Designing a nanobody against a plasmid stabilization protein

How do you hold on to a surface where an exposed strand runs beside helices, and greasy side chains lie among charged ones? A binder has to satisfy backbone hydrogen bonds, cover nonpolar patches and accommodate the charges all at once. That is the problem posed by this plasmid stabilization protein from Thermoprotei.

The target sequence: MGCEIKLGRSAGKFLRKTSKDLAKRIHERLRGLSENPICEEKLKGRLKELCKTRVGSYRIAYQLKPCTIIVIDIGHRERFYEKLRHLLK

The starting nanobody: EVQLVESGGGVVQPGGSLRLSCAASGFTFSDYSMYWYRQAAGIERELIASIAFVGFTNYVDSVKGRFTISRDNSENTMYLQMNSLRAEDTGLYYCAAAKNFLLPSPRTKLYWGQGTLVTVSS

In silico complex, binder last:
């Protein structure tokens, strides 16, 4: 029904290690994005081709393609940009 | 070589139960999201249940509360527990798999099993 969602290695690792409650909240946000695939907030600078959404103090970075959402990383807001720039070098 | 082999299909009365299994080989099972599709006569295959490689489950409304998808990564096997079966559940049930996929779409390229037949009749 909705668009496909793929998880990058870093995002998958996060979801396997994080708490059950946070993982459920992230899953629900991603399901909603699958049903309404928009770029909620564009990142800036070298990351401008990526989109961001939020779950509490955590951020989800994704690429939006025709009916495909590729989740690049999930992380706490305090280290989100640093971690993401490292992944994309 | 990737292989998915379904088993557990059969004939059951309305209200009955069946447990389907999908044995997987040829890939690292824990990296793959697994899916059950169902095909009734004259209809395209429909996704009915999914279990992501990270553990999340999803169901279509018509099976929610009656079907339970699960997986055992140590046995490389996915299951579908089907309770309170109805005549409209009759069809060919397919196991499918995709690497690193949380949610599929109709365009998603999947590995497929051969299917197991479930018949619900009085």
């Amino acid at each position: 029904m909705g668009c496909e969602i793929k998880l990058g290695r870093s995002a998958g690792k996060f979801l396997r290690k994080t708490s059950k409650d946070l993982a459920k909240r992230i899953h629900e946000r991603l399901r909603g994005l699958s049903e309404n695939p928009i770029c909620e907030e564009k990142l800036k600078g070298r990351l401008k081709e990526l989109c961001k959404t939020r779950v509490g103090s955590y951020r989800i970075a994704y690429q939006l393609k025709p009916c495909t959402i590729i989740v690049i990383d999930i992380g706490h807001r305090e280290r989100f940009y640093e971690k993401l720039r490292h992944l994309l070098k | 070589e990737v292989q998915l082999v379904e088993s557990g299909g059969g004939v059951v009365q309305p209200g009955g139960s069946l447990r389907l299994s999908c044995a997987a080989s040829g890939f690292t099972f824990s990296d793959y999201s697994m899916y059950w599709y169902r095909q009734a006569a004259g209809i395209e295959r429909e996704l009915i249940a999914s279990i992501a490689f990270v553990g999340f489950t999803n169901y279509v409304d018509s099976v929610k509360g009656r079907f339970t998808i699960s997986r055992d990564n140590s046995e490389n096997t996915m299951y579908l527990q089907m309770n309170s079966l109805r005549a409209e559940d009759t069809g060919l049930y397919y196991c499918a798999a995709a690497k690193n996929f949380l949610l599929p779409s109709p365009r998603t390229k999947l590995y497929w099993g051969q299917g197991t037949l479930v018949t619900v009749s009085s």

Every structure and binding outcome here comes from computer prediction, and none is measured. Numbering is sequential along each chain, with no antibody scheme. Mutations are always in the binder, and each trial is made on, and compared with, the best design so far, called the parent sequence.

Is a variant with Phe53 to Met and Leu102 to His a stronger binder? Phe53, in CDR2, rests on target Leu7, Gly12 and Arg16. Leu102, in CDR3, pairs its backbone with target Ile5 and touches Ile5, Leu7, His27 and Leu30. No, it is predicted to be far weaker, and no reliable pose emerges. Polar histidine may suit that greasy patch poorly, though either mutation could be responsible.

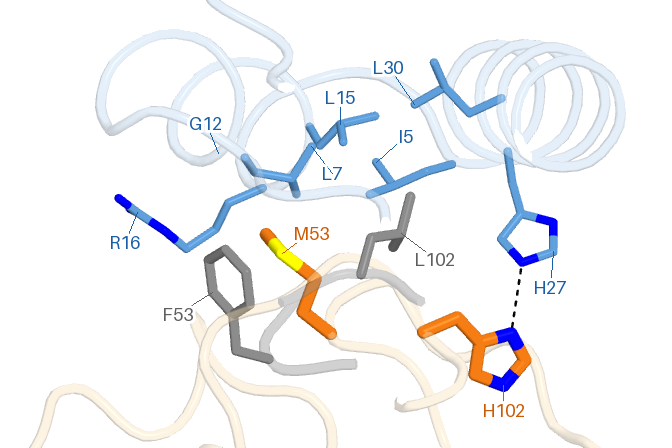
Leu102 to His and Phe53 to Met, with old side chains gray, new ones orange, and target residues including Ile5, Leu7 and Arg16 blue. Only one of the repeated predictions is pictured each time, with dashes for its possible hydrogen bonds; the text counts only contacts that most of the models share.

True or false: Phe53 to Val with Leu103 to Asp weakens binding? Phe53 covers the target around Gly12, while Leu103 bonds to the backbone of target Ile5 and leans on Ile5 and Arg31. True, predicted binding is far poorer, with no dependable placement. Losing a ring and putting a charge beside Ile5 are both plausible costs.

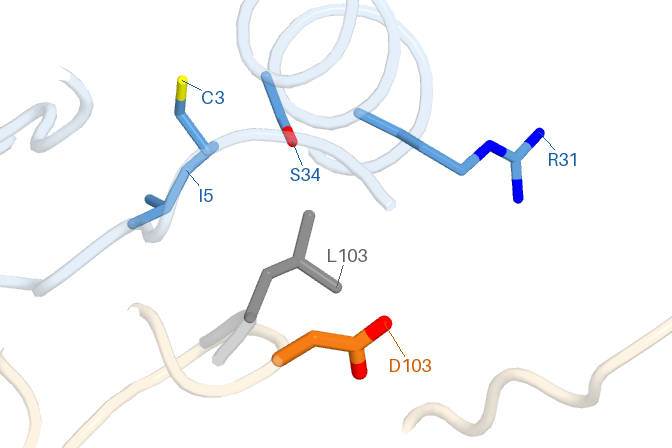
Leu103 to Asp, laid onto the earlier pose, near target Ile5 and Arg31.

What effect do Asn100 to Tyr and Leu102 to Ile have on affinity? The old residues pair their backbones with target Leu7 and Ile5, respectively. None is discernible in the prediction, so the parent sequence stays. Both pairings survive, although Ile102 no longer reaches target His27 or Leu30. Backbone bonding may be why these positions tolerate some change.

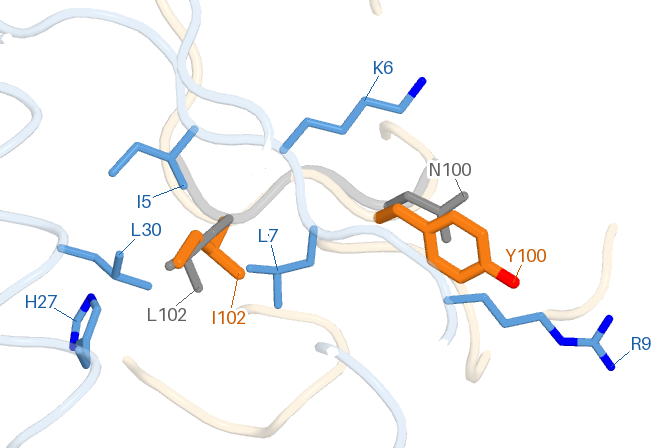
Leu102 to Ile and Asn100 to Tyr, with target Ile5, Leu7, His27 and Leu30.

Would you regret ordering Asn58 to Ser with Asn100 to Phe? Asn58 hydrogen-bonds to target Arg31, and Asn100 holds the backbone of target Leu7. Not really: predicted binding is about the same, and neither mutation is kept. Ser58 only grazes Arg31 and Phe100 retains the backbone bond. Binder Arg107 gains a salt bridge to target Glu4 and a hydrogen bond to Thr68, perhaps compensating.

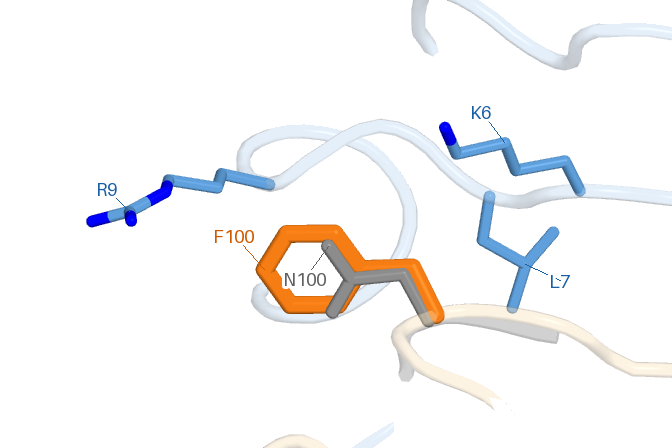
Asn100 to Phe beside target Lys6, Leu7 and Arg9.

In what direction, if any, do Phe101 to Trp and Leu102 to Val move binding? Phe101 lies against target Glu4 and Lys6, and Leu102 reaches from the target's strand to its helix. Downward, in the prediction. No trustworthy pose shows why, but the larger ring may fit badly, or valine may be too short.

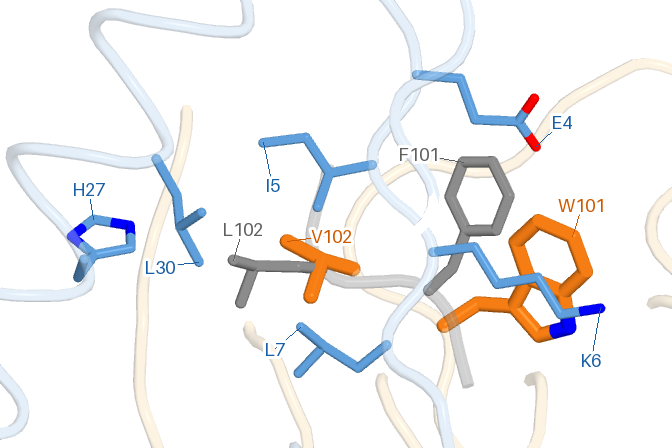
Leu102 to Val and Phe101 to Trp, with target Glu4 through Leu7, His27 and Leu30.

So if we introduce Phe56 to Tyr and Ser105 to Tyr, does binding go down? Phe56 sits against target Leu15, Ala23 and His27, and Ser105 against Glu4. Yes, predicted binding drops sharply, leaving the pose uncertain. A buried hydroxyl at 56 or crowding at 105 could each do this.

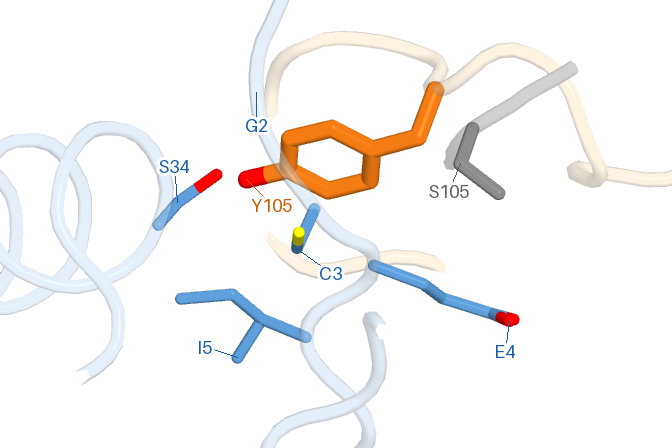
Ser105 to Tyr, with target Gly2 through Ile5 and Ser34.

Do Asp31 to Tyr and Thr108 to Glu make a stronger binder? Asp31, in CDR1, forms a salt bridge with target Arg16, and Thr108, in CDR3, hydrogen-bonds to target Glu4. No, a far weaker one is predicted, without a credible pose. Charge may matter twice, since an acid leaves an arginine and another arrives beside a glutamate.

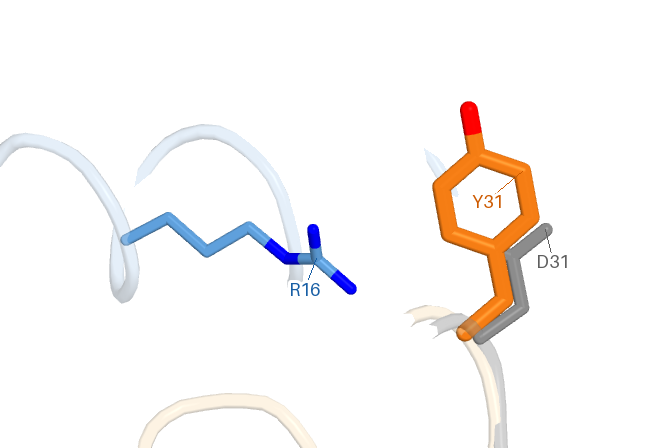
Asp31 to Tyr, laid onto the earlier pose, beside target Arg16.

True or false: with Ser30 to Trp and Asn100 to Asp, the nanobody binds less well? Both old residues bond through backbone, Ser30 to target Arg16 and Asn100 to Leu7. True, and the predicted loss is large. With no settled pose, contacts cannot tell us whether the bulk or the charge is at fault.

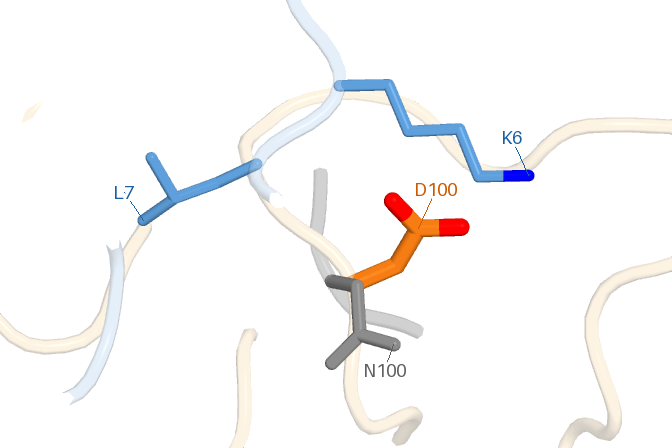
Asn100 to Asp beside target Lys6 and Leu7.

How do Leu102 to Ile and Leu103 to Phe affect affinity? Both leucines bond to the backbone of target Ile5, the first also reaching His27 and Leu30, the second Arg31. Predicted affinity increases, and this becomes the parent sequence. The backbone bonds persist, Ile102 rests on target Leu7, and Phe103 spreads across Ile5, His27, Leu30, Arg31 and Ser34. The ring probably fills the space between strand and helix better, though it is not tested alone.

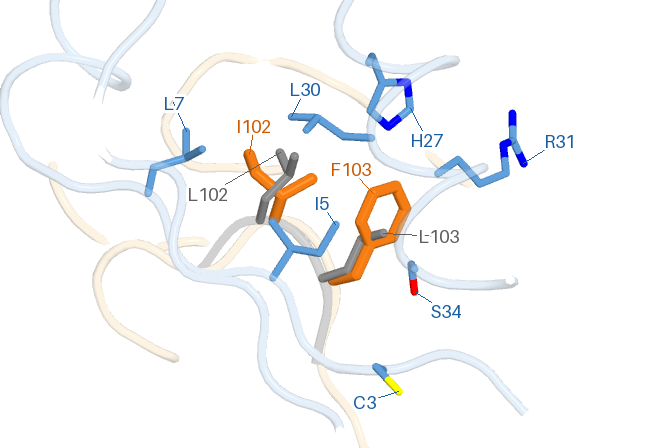
Leu103 to Phe and Leu102 to Ile among target Ile5, Leu7, His27, Leu30, Arg31 and Ser34.

Is Asn100 to Gly with Phe101 to Val an order you would regret? Asn100 now touches target Lys6 as well as bonding to Leu7, and Phe101 covers Glu4 and Lys6. No, predicted binding improves, and both mutations carry forward. Gly100 keeps the backbone bond and Val101 touches Glu4. Binder Ser105 and Thr108 gain packing against target Cys3 and Glu4, while binder Asp31 loses its salt bridge and Asn58 a hydrogen bond to target His27. Smaller side chains may let CDR3 settle along the strand.

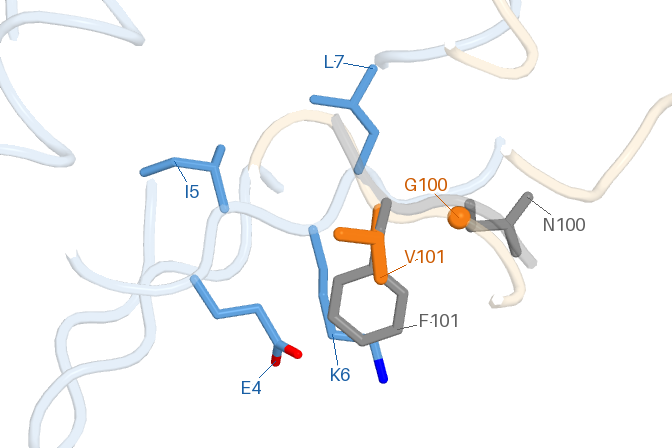
Phe101 to Val and Asn100 to Gly along target Glu4 through Leu7.

Which way, if any, does binding move with Phe103 to Leu and Arg107 to Gln? Phe103 spans the target's strand and helix, whereas Arg107 only brushes target Cys67. Downward, by prediction. Leu103 gives up target His27, Leu30 and Ser34, and Gln107 makes no lasting contact. This supports the value of the ring, although the lost arginine may contribute.

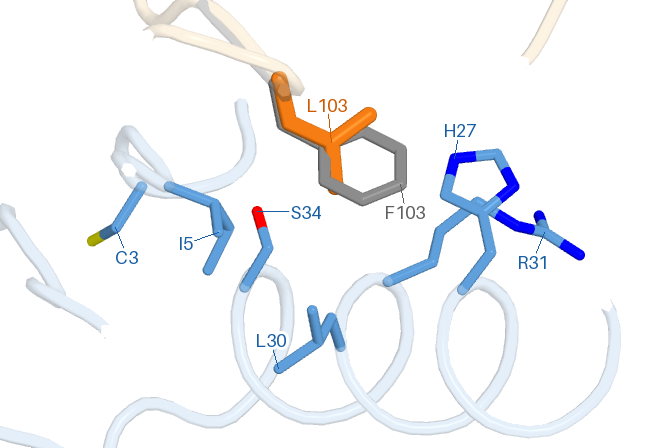
Phe103 to Leu, with target Ile5, His27, Leu30, Arg31 and Ser34.

If we introduce Ser30 to Tyr and Thr57 to Ile, does binding fall? Ser30 has its backbone bond to target Arg16, and Thr57, in CDR2, has no consistent partner. No, predicted binding rises, and both join the parent sequence. Tyr30 keeps that bond and adds packing and further hydrogen bonding to Arg16, while Ile57 just skims target His27. Binder Phe53 and Asn58 gain hydrogen bonds to Arg16 and His27, respectively. A fuller grip on the arginine is a likely contributor.

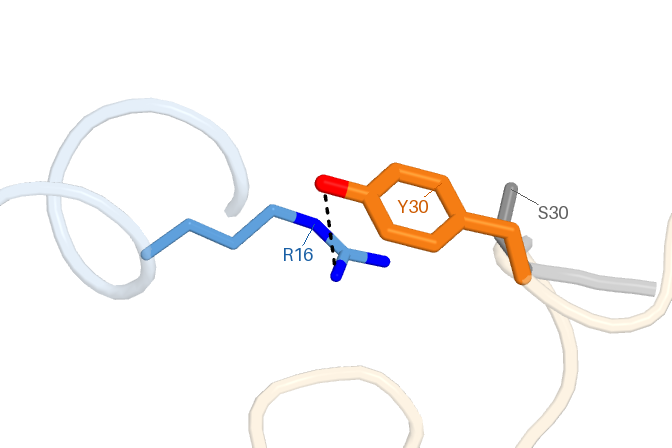
Ser30 to Tyr beside target Arg16.

Is the variant with Val54 to Phe and Thr108 to Arg stronger? Val54, in CDR2, nestles against target Leu7, Gly12 and Leu15, and Thr108 bonds to Glu4. No, it is modelled as far weaker. Phe54 trades Gly12 for Arg16, and binder Phe56 leaves Leu15. Arg108 makes a salt bridge with Glu4 but approaches the target's positive Lys6. Crowding, repulsion or both may outweigh the new bridge.

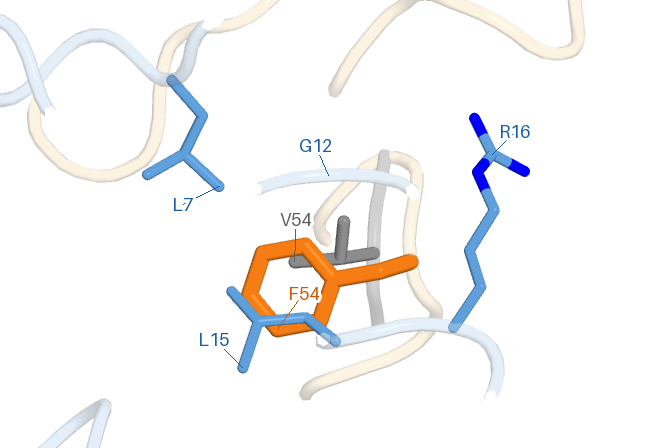
Val54 to Phe, with target Leu7, Gly12, Leu15 and Arg16.

True or false: Ile57 to Gly with Gly100 to Asp binds less well than the parent sequence? Ile57 hardly meets target His27, and Gly100 pairs with target Leu7. True, according to the prediction. Both contacts remain, but binder Val54 loses Leu7 and Phe56 loses target Leu15. Glycine may loosen CDR2; any cost of the aspartate is not apparent from its contacts.

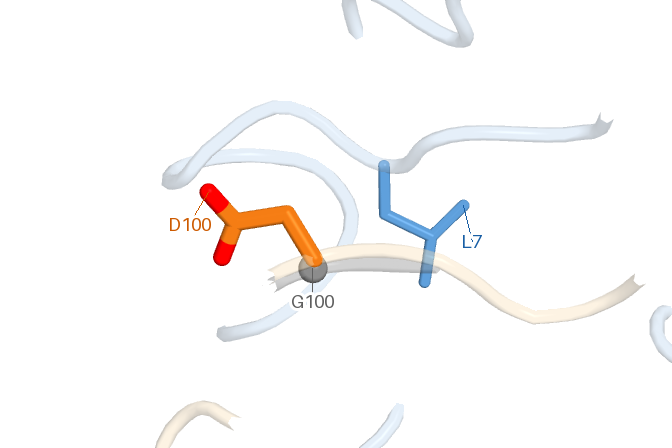
Gly100 to Asp beside target Leu7.

What happens to affinity with Val54 to Trp and Pro106 to Gly? Val54 sits over target Gly12, and Pro106, in CDR3, rests on target Met1. Computed affinity decreases greatly. Trp54 exchanges Gly12 for Arg16, binder Phe56 slips off target Leu15 and Ala23, and Gly106 lets go of Met1. The resemblance to Phe54 suggests that a large ring here displaces its neighbours.

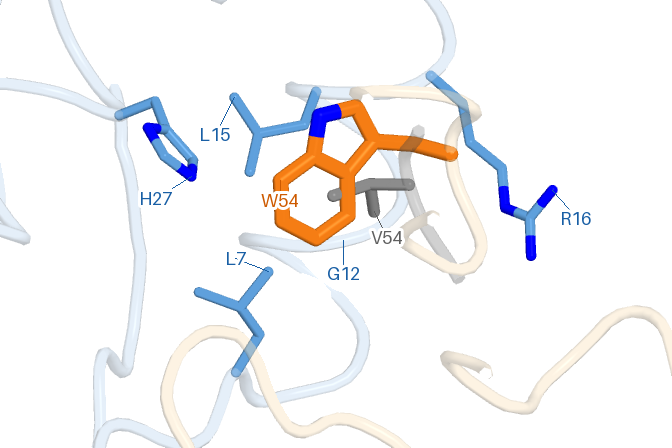
Val54 to Trp, with target Leu7, Gly12, Leu15, Arg16 and His27.

Would we regret ordering Asn58 to Tyr with Ser105 to Pro? Asn58 hydrogen-bonds to target His27 and Arg31, and Ser105 touches Cys3 and Glu4. Probably, as predicted binding gets far worse. Neither new residue holds a contact, and binder Pro106 and Thr108 lose target Met1 and Glu4. Proline may bend the loop away, while tyrosine may be too long to replace asparagine.

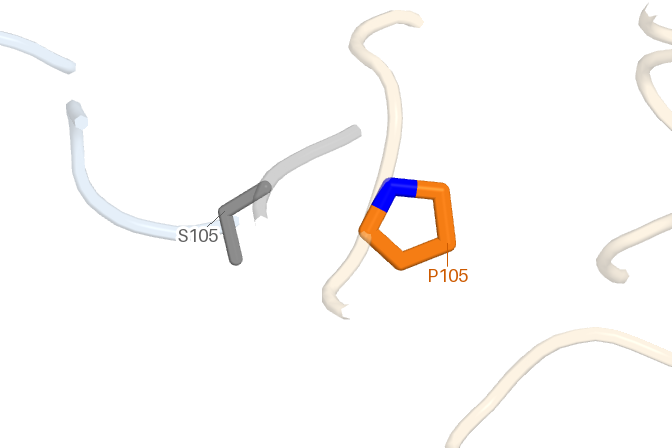
Ser105 to Pro, with the old binder laid onto the new pose and no target residue near enough to draw.

Where, if anywhere, do Gly100 to Glu and Phe103 to Pro take binding? Gly100 pairs with target Leu7, and Phe103 reaches from target Ile5 to the helix. Steeply downward, in the prediction. Glu100 keeps its backbone bond and Pro103 stays by Ile5, but its helix contacts vanish. Lost packing is a likely cause, possibly compounded by the acid at 100.

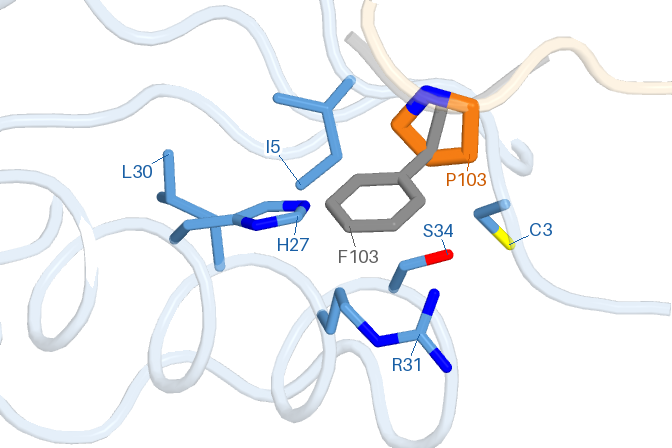
Phe103 to Pro, with target Ile5, His27, Leu30, Arg31 and Ser34.

So does binding go down with Asn58 to Tyr and Thr108 to Glu? Asn58 bonds to target His27 and Arg31, and Thr108 to Glu4. Yes, it is predicted to drop a long way. Tyr58 scarcely reaches Arg31, and Glu108 puts its negative charge beside Glu4. Lost hydrogen bonds and repulsion probably both count.

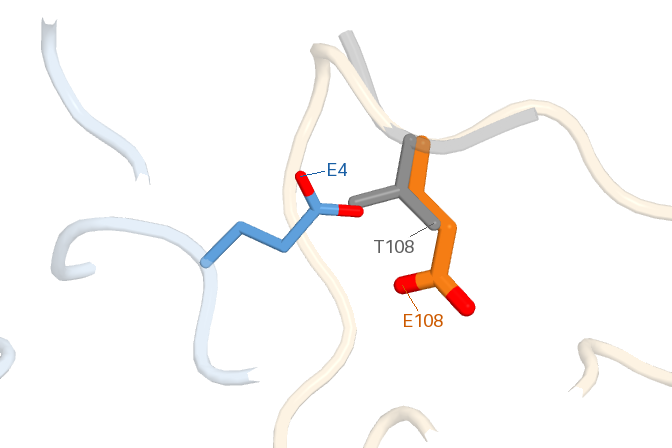
Thr108 to Glu beside target Glu4.

The best design carries Ser30 to Tyr, Thr57 to Ile, Asn100 to Gly, Phe101 to Val, Leu102 to Ile and Leu103 to Phe. It is predicted to bind far better than the start, with a confidently modelled interface.

Its sequence: EVQLVESGGGVVQPGGSLRLSCAASGFTFYDYSMYWYRQAAGIERELIASIAFVGFINYVDSVKGRFTISRDNSENTMYLQMNSLRAEDTGLYYCAAAKGVIFPSPRTKLYWGQGTLVTVSS

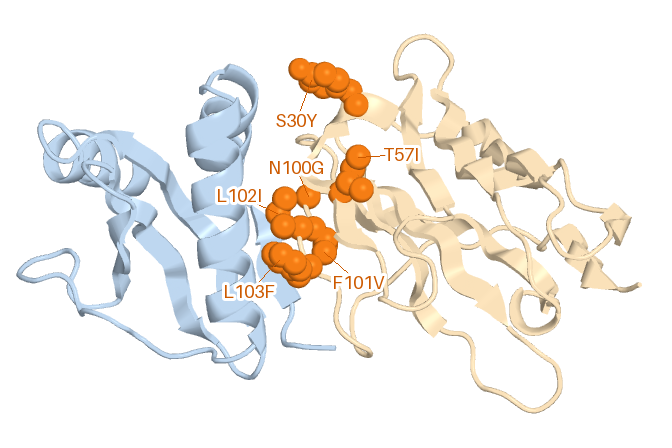
The whole final complex, with the target pale blue, the binder pale orange and side chains that differ from the start as orange spheres.

What, then, does this target want? Because mutations come in pairs, preferences at single positions are inferences. The predictions favor a CDR3 whose backbone pairs with target Ile5 and Leu7, with compact residues at 100 and 101, isoleucine or leucine at 102, and phenylalanine at 103 reaching the helix. In CDR2 they favor a small hydrophobic residue at 54 between phenylalanines at 53 and 56, and asparagine at 58 for target His27 and Arg31. Binder Tyr30 suits target Arg16, while binder Ser105, Pro106 and Thr108 suit the stretch from target Met1 to Glu4.

The predictions disfavor designs with large rings at binder position 54, tyrosine at 58, acids at 100, histidine or valine at 102, aspartate or proline at 103, tyrosine or proline at 105, or either charge at 108.